# Mutating a minibinder against a Rhipicephalus salivary lipocalin

The target is a putative group I salivary lipocalin from Rhipicephalus.

Target sequence: MQNHMLYSTMRKHVFVATFLLFVAGKTSTMRSCFPLRHRRVYPIKQFVNCTEPVWTYRTSRLTRMRCQYDQMRAIDPLTIFFNRTMLIRGQRHSMQLRGDFDLLHADTMDVRTLGMQALSRETLIYLAPNLSCGVLKIGPVGRDTACYYDLRVKNSSIERIIDGKCWSHFYSVARQETHVYTAVCQHEVRPRK

Starting binder sequence: MKKYEGYSEEEQTELILKEMKKRTPGKEFSKEFEKDLKEYIKKNIKNFTTEELIEDFKILYFP

All structures and outcomes here are computed predictions of the interface, with no experiment behind them.

## E52R

What happens when E52R reverses a charge in the binder's third helix? The variant scores level with the starting design, which remains the running best. Glu52 lies against the target's Arg89 and forms a salt bridge with it. Arg52 still touches that residue but brings like charges together. The contacts don't explain why this costs so little.

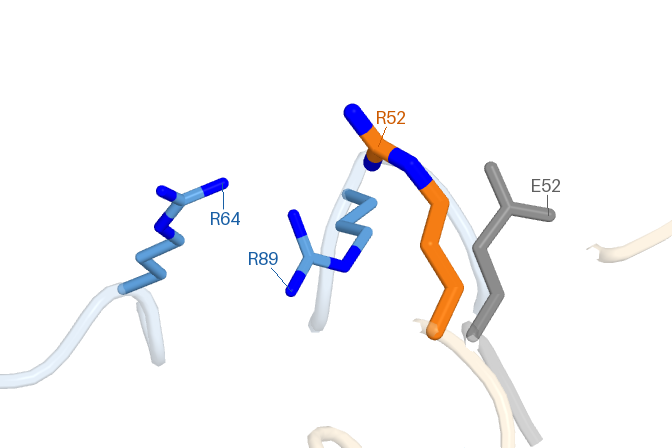
E52R beside target Arg64 and Arg89, with the old side chain in gray, the new one in orange and target residues in blue. Here and below, any dashes link polar atoms that lie close in one sampled model; some don't hold up in repeat predictions, and the text doesn't count them.

## F33K, K58R and F62S

How does the binder fare with F33K in its second helix, K58R in its third and F62S in its tail? It scores below the running best. Phe33 normally rests on the target's Thr113 and Gln117, and Phe62 on Gln117 and Leu119, while Lys58 has no lasting partner. The variant cannot be placed reliably on the target. Trading aromatic rings for polar groups may remove useful packing, but no single mutation can be blamed.

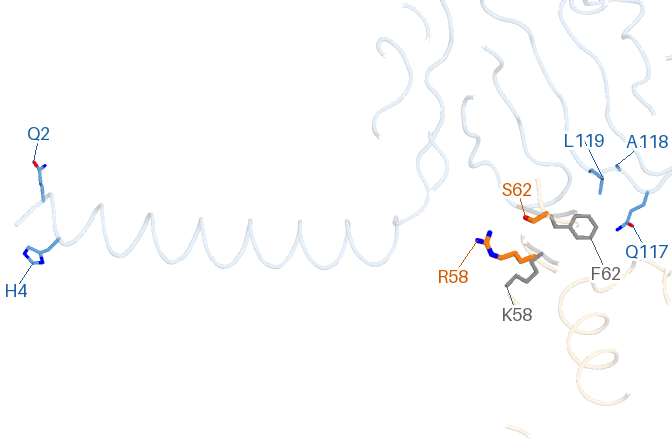
F62S and K58R, with target residues including Gln117, Ala118 and Leu119.

## F29L, S30D and F33L

What about F29L and S30D, in the loop before the second helix, together with F33L? This variant also scores below the running best. Before the change, Phe29 grazes the target's Gln117, the backbone of Ser30 hydrogen bonds to it, and Phe33 leans against it and Thr113. Afterward the binding position is uncertain, so a disturbed fit around Gln117 is only a guess.

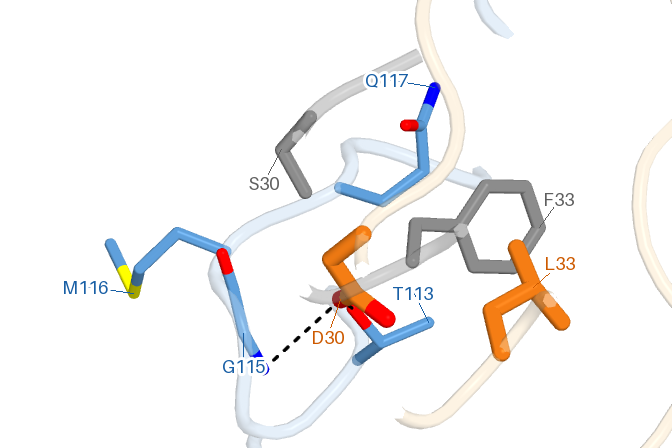
S30D and F33L near target Thr113, Gly115, Met116 and Gln117.

## S30N

Does S30N alone make a difference in that loop? It scores far above the starting design and becomes the running best.

Asn30 keeps serine's backbone hydrogen bond to the target's Gln117, settles against that residue, and adds a hydrogen bond to the backbone of the target's Gly115. The longer amide side chain plausibly reaches a backbone group that serine's hydroxyl cannot. Farther away, the binder's Ile59 gains a backbone hydrogen bond to the target's Arg61 and contact with Met65.

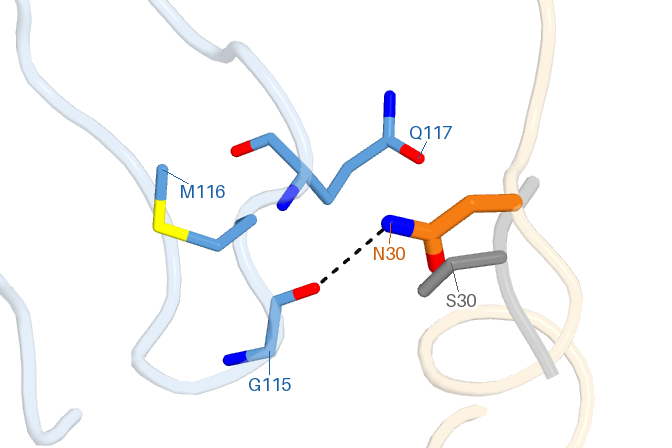
S30N with target Gly115, Met116 and Gln117.

## N30M, I59W and P63W

What comes of N30M in the loop, I59W in the third helix and P63W at the chain's end? The result falls far below the running best. No dependable arrangement of the complex emerges. Methionine lacks the amide that Asn30 offers the target's Gly115, and the tryptophans add bulk where Ile59 meets the target's Met65 and Ile88 and where Pro63 meets Arg61 and Tyr148. This variant cannot separate those effects.

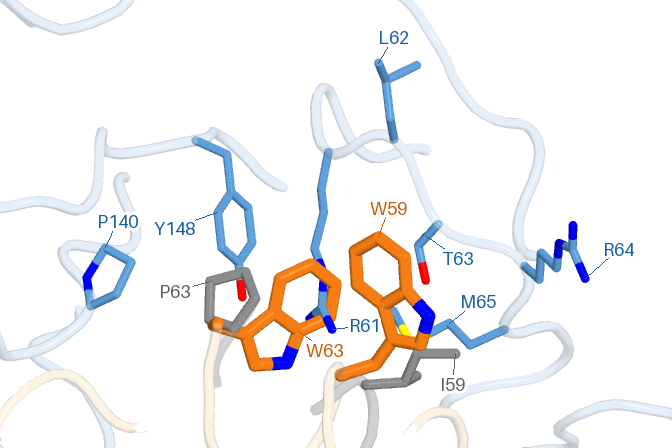
P63W and I59W laid onto the earlier design's pose, with target residues including Arg61, Arg64, Met65, Pro140 and Tyr148.

## D56Q

How does the third helix respond when D56Q replaces an acid with a longer, neutral amide? The variant scores below the running best. Asp56 touches the target's Ile88 and forms a salt bridge with Arg89. Gln56 touches both, plus His93, but the bridge becomes a hydrogen bond. The binder's Glu55 picks up a bridge to Arg89, while its Phe48 loses contact there. A negative charge at position 56 seems to be worth more than extra packing.

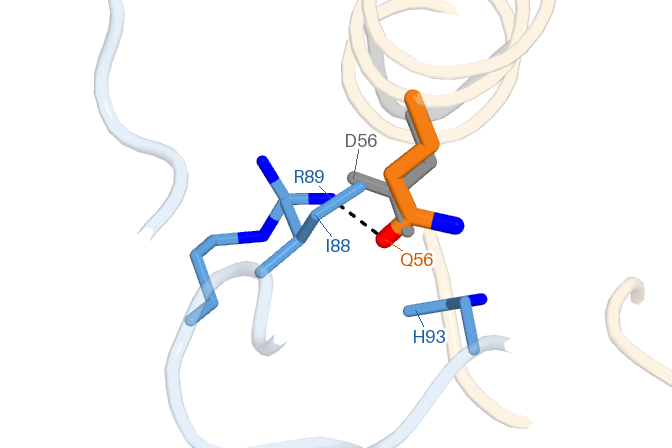
D56Q alongside target Ile88, Arg89 and His93.

## E28D, N30T and L60F

Where do the loop mutations E28D and N30T land when joined by L60F in the third helix? They score far below the running best. Both loop positions keep their backbone hydrogen bonds to the target's Gln117, but Thr30 gives up the packing there and the bond to Gly115. Leu60 nestles among the target's Met86, Ile88, His93 and Met95, whereas Phe60 loses Ile88 and reaches Ser94. Either the loosened loop or the ring's different shape could contribute.

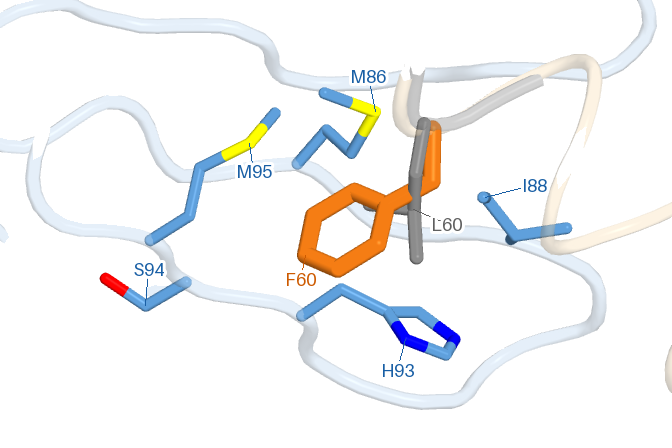
L60F among target Met86, Ile88, His93, Ser94 and Met95.

## Y61E

What does Y61E do at the end of the third helix? It drops the design far below the running best. Tyr61 lies across the target's Met95 and Leu119. Glu61 keeps only Leu119, and the binder's Asn30 also stops resting against Gln117. Methionine and leucine present a greasy surface, which probably suits a broad ring much better than a carboxylate that prefers water.

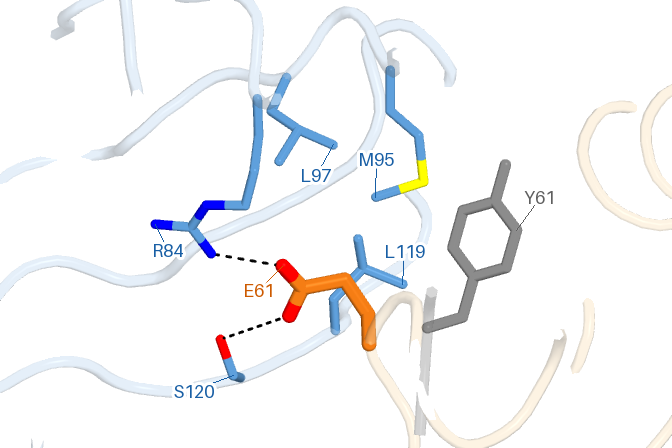
Y61E with target Arg84, Met95, Leu97, Leu119 and Ser120.

## E32Q, E52Y and L60V

And E32Q in the second helix, with E52Y and L60V in the third? This combination scores far below the running best. The original residues meet the target at Gly115, at Arg89 and around Met86 and Met95, respectively. Their replacements' contacts are unknown because the predicted docking is unreliable. Valine is shorter than leucine and less comfortable in a helix, which may matter, though the acids disappear at the same time.

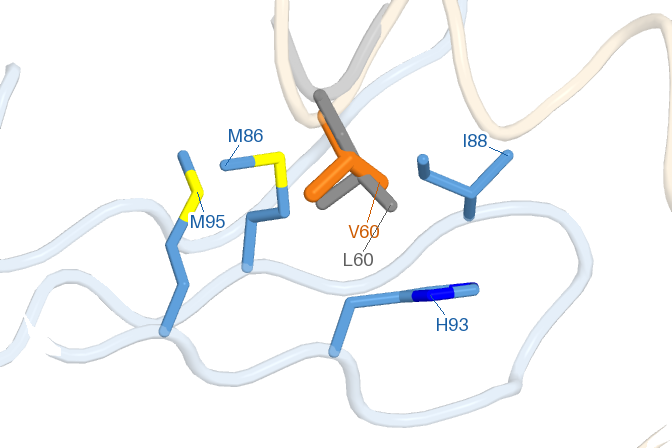
L60V with target Met86, Ile88, His93 and Met95.

## E52Q, I59L and F62L

Do E52Q and I59L in the third helix, plus F62L in the tail, shift the result? Together they score below the running best. Gln52 still touches the target's Arg89 but has no salt bridge. Leu59 retains the target's Ile88 while losing Met65 and the backbone bond to Arg61. Leu62 lets go of Leu119, and the binder's Pro63 leaves Arg61. These losses may add up, though none is tested alone.

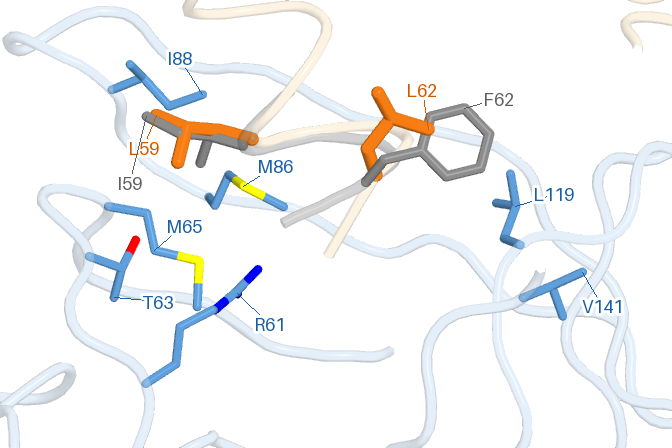
I59L and F62L, with target residues including Arg61, Met65, Ile88 and Leu119.

## E28K, F57L and F62G

What follows from E28K in the loop, F57L in the third helix and F62G in the tail? The variant scores above the running best and replaces it, so all three mutations join S30N.

Lys28 keeps the backbone hydrogen bond to the target's Gln117, position 57 has no consistent contact before or after, and Gly62 surrenders the packing against Leu119. The gains lie elsewhere: the binder's Pro25 bonds backbone to backbone with Arg143, its Lys27 rests against Val141, and its Phe33 reaches Leu119. Meanwhile, hydrogen bonds from Lys27 to the target's Val141 and from Ile59 to its Arg61 vanish, as does Phe48's contact with its Gln91. The binder may be settling differently, but no one mutation can take the credit.

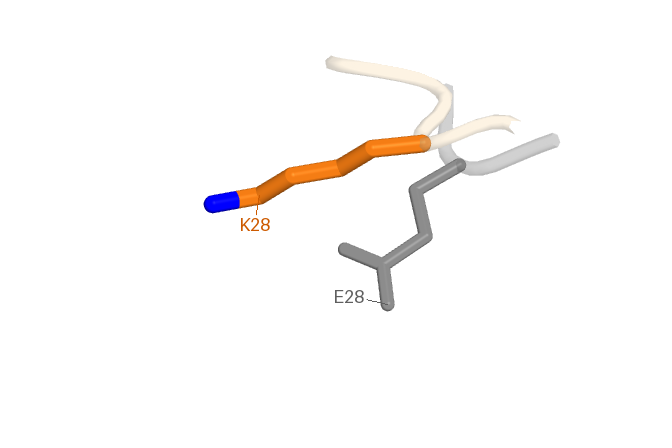
E28K, with no target residue near enough to be drawn.

## K28F

How does an aromatic ring fare in the loop, through K28F? It scores far below the running best. Lys28 bonds to the target's Gln117 through its backbone, which phenylalanine could do in principle, yet the variant finds no convincing position on the target. The contacts leave this unexplained; perhaps a hydrophobic ring changes the loop's preferred shape.

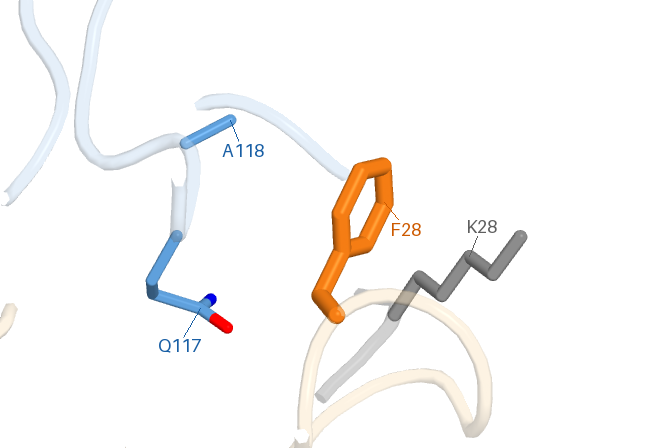
K28F near target Gln117 and Ala118.

## I59M

What if I59M puts an unbranched side chain in the third helix? The variant scores about even with the running best, and Ile59 stays. Both residues contact the target's Arg64, Met65 and Ile88, suggesting that methionine fills much the same space. The binder's Glu52 gains a backbone bond to Arg89, while its Asp56, Leu60 and Pro63 lose their links to the target's Arg64, Met86 and Thr145, respectively.

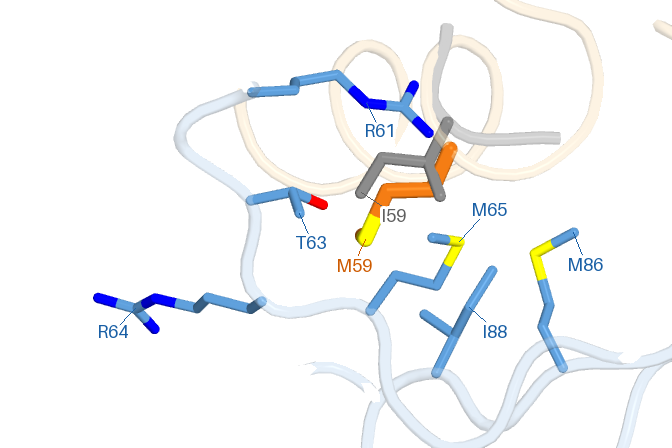
I59M with target residues including Arg64, Met65 and Ile88.

## D56K, L60S and Y61W

What is the effect of D56K, L60S and Y61W, all in the third helix? The design lands far below the running best. Its placement is too uncertain to read new contacts. Lysine puts a positive charge where Asp56 pairs with the target's Arg64 and Arg89, serine removes Leu60's hydrophobic bulk, and tryptophan enlarges the ring facing the target's Met95 and Leu119. Any of these could hurt.

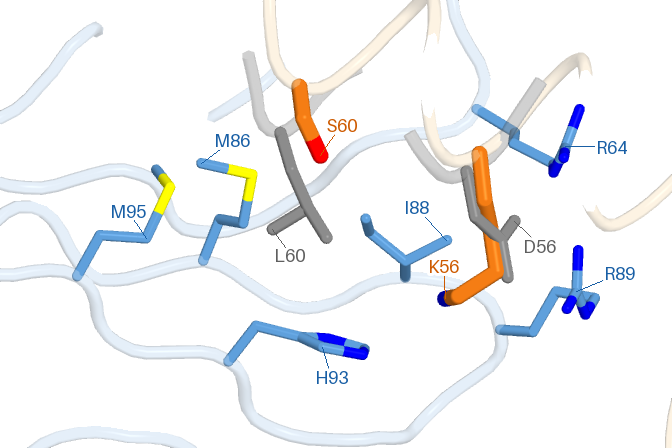
L60S and D56K laid onto the earlier design's pose, with target Arg64, Met86, Ile88, Arg89, His93 and Met95.

## P63W

How does P63W do by itself at the binder's last position? It scores above the running best and is carried forward.

Pro63 sits against the target's Pro140 and Thr145. Trp63 instead lies on Leu119 and hydrogen bonds to its backbone, a pairing that plausibly suits tryptophan's broad ring and NH group. The binder's Lys27 gains hydrogen bonds to Thr145 and the Val141 backbone, and its Asp56 presses against Arg89, although its Pro25 loses the bond to Arg143. The same mutation appeared earlier with N30M and I59W, so a poor combination can conceal a useful change.

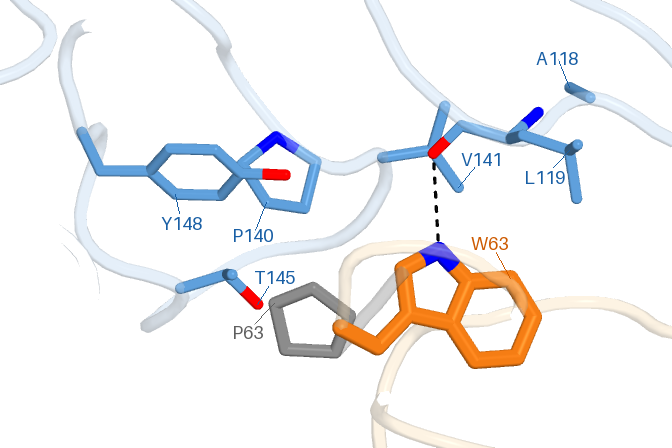
P63W with target Ala118, Leu119, Pro140, Val141, Thr145 and Tyr148.

## F29R, F48I and L60I

What do F29R and F48I, both in loops, bring alongside L60I in the third helix? The variant scores far below the running best. Arg29 brushes the target's Gln117 and Ile48 touches Arg89, as the phenylalanines did, but Ile60 loses Met86. The binder's Lys27 also loses its Val141 packing and Thr145 bond, and its Asp56 leaves Ile88. Isoleucine's branching may fit less well than leucine's, though the other mutations could be responsible.

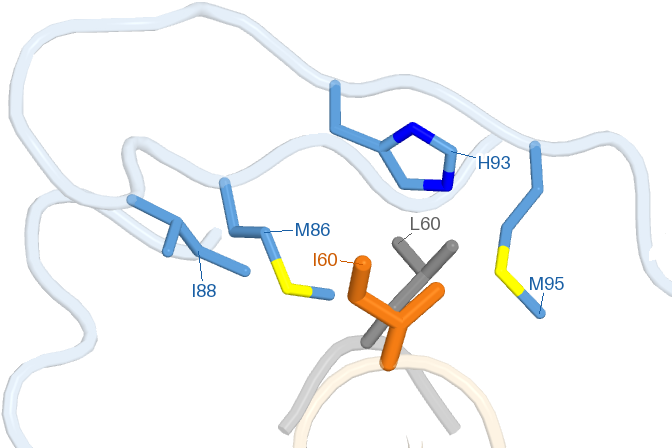
L60I among target Met86, Ile88, His93 and Met95.

## The design with E28K, S30N, F57L, F62G and P63W

The overall best design carries these five mutations. It scores far above the start, and its interface is predicted with confidence.

Final binder sequence: MKKYEGYSEEEQTELILKEMKKRTPGKKFNKEFEKDLKEYIKKNIKNFTTEELIEDLKILYGW

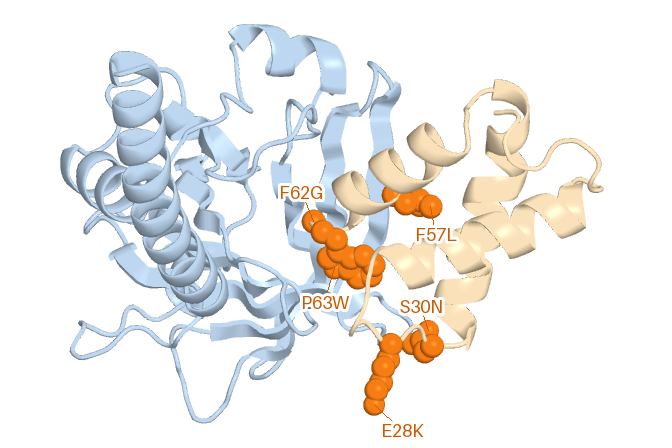
The whole final complex, with the target in pale blue, the binder in pale orange and side chains that differ from the start as orange spheres.

## What this target wants from a binder

The predictions favor a hydrophobic helix face against the target's strands. That means Leu60 among the target's Met86, Ile88, His93 and Met95, Tyr61 over Met95 and Leu119, and isoleucine or methionine at binder position 59. Every variant replacing Leu60 scores far lower, although each carries other mutations too. Beside this patch, Asp56 is favored opposite the target's Arg64 and Arg89, while the charge at binder position 52 appears to matter less.

Along the target's stretch from Gly115 to Leu119, the predictions favor side chains that both pack and hydrogen bond to the backbone: Asn30 and Trp63. The binder's Phe33 adds aromatic packing there, whereas a ring at position 62 seems dispensable.

For predicted binding, the clearest things to avoid are glutamate at binder position 61, phenylalanine at 28, and trading the acid at 56 for a neutral amide.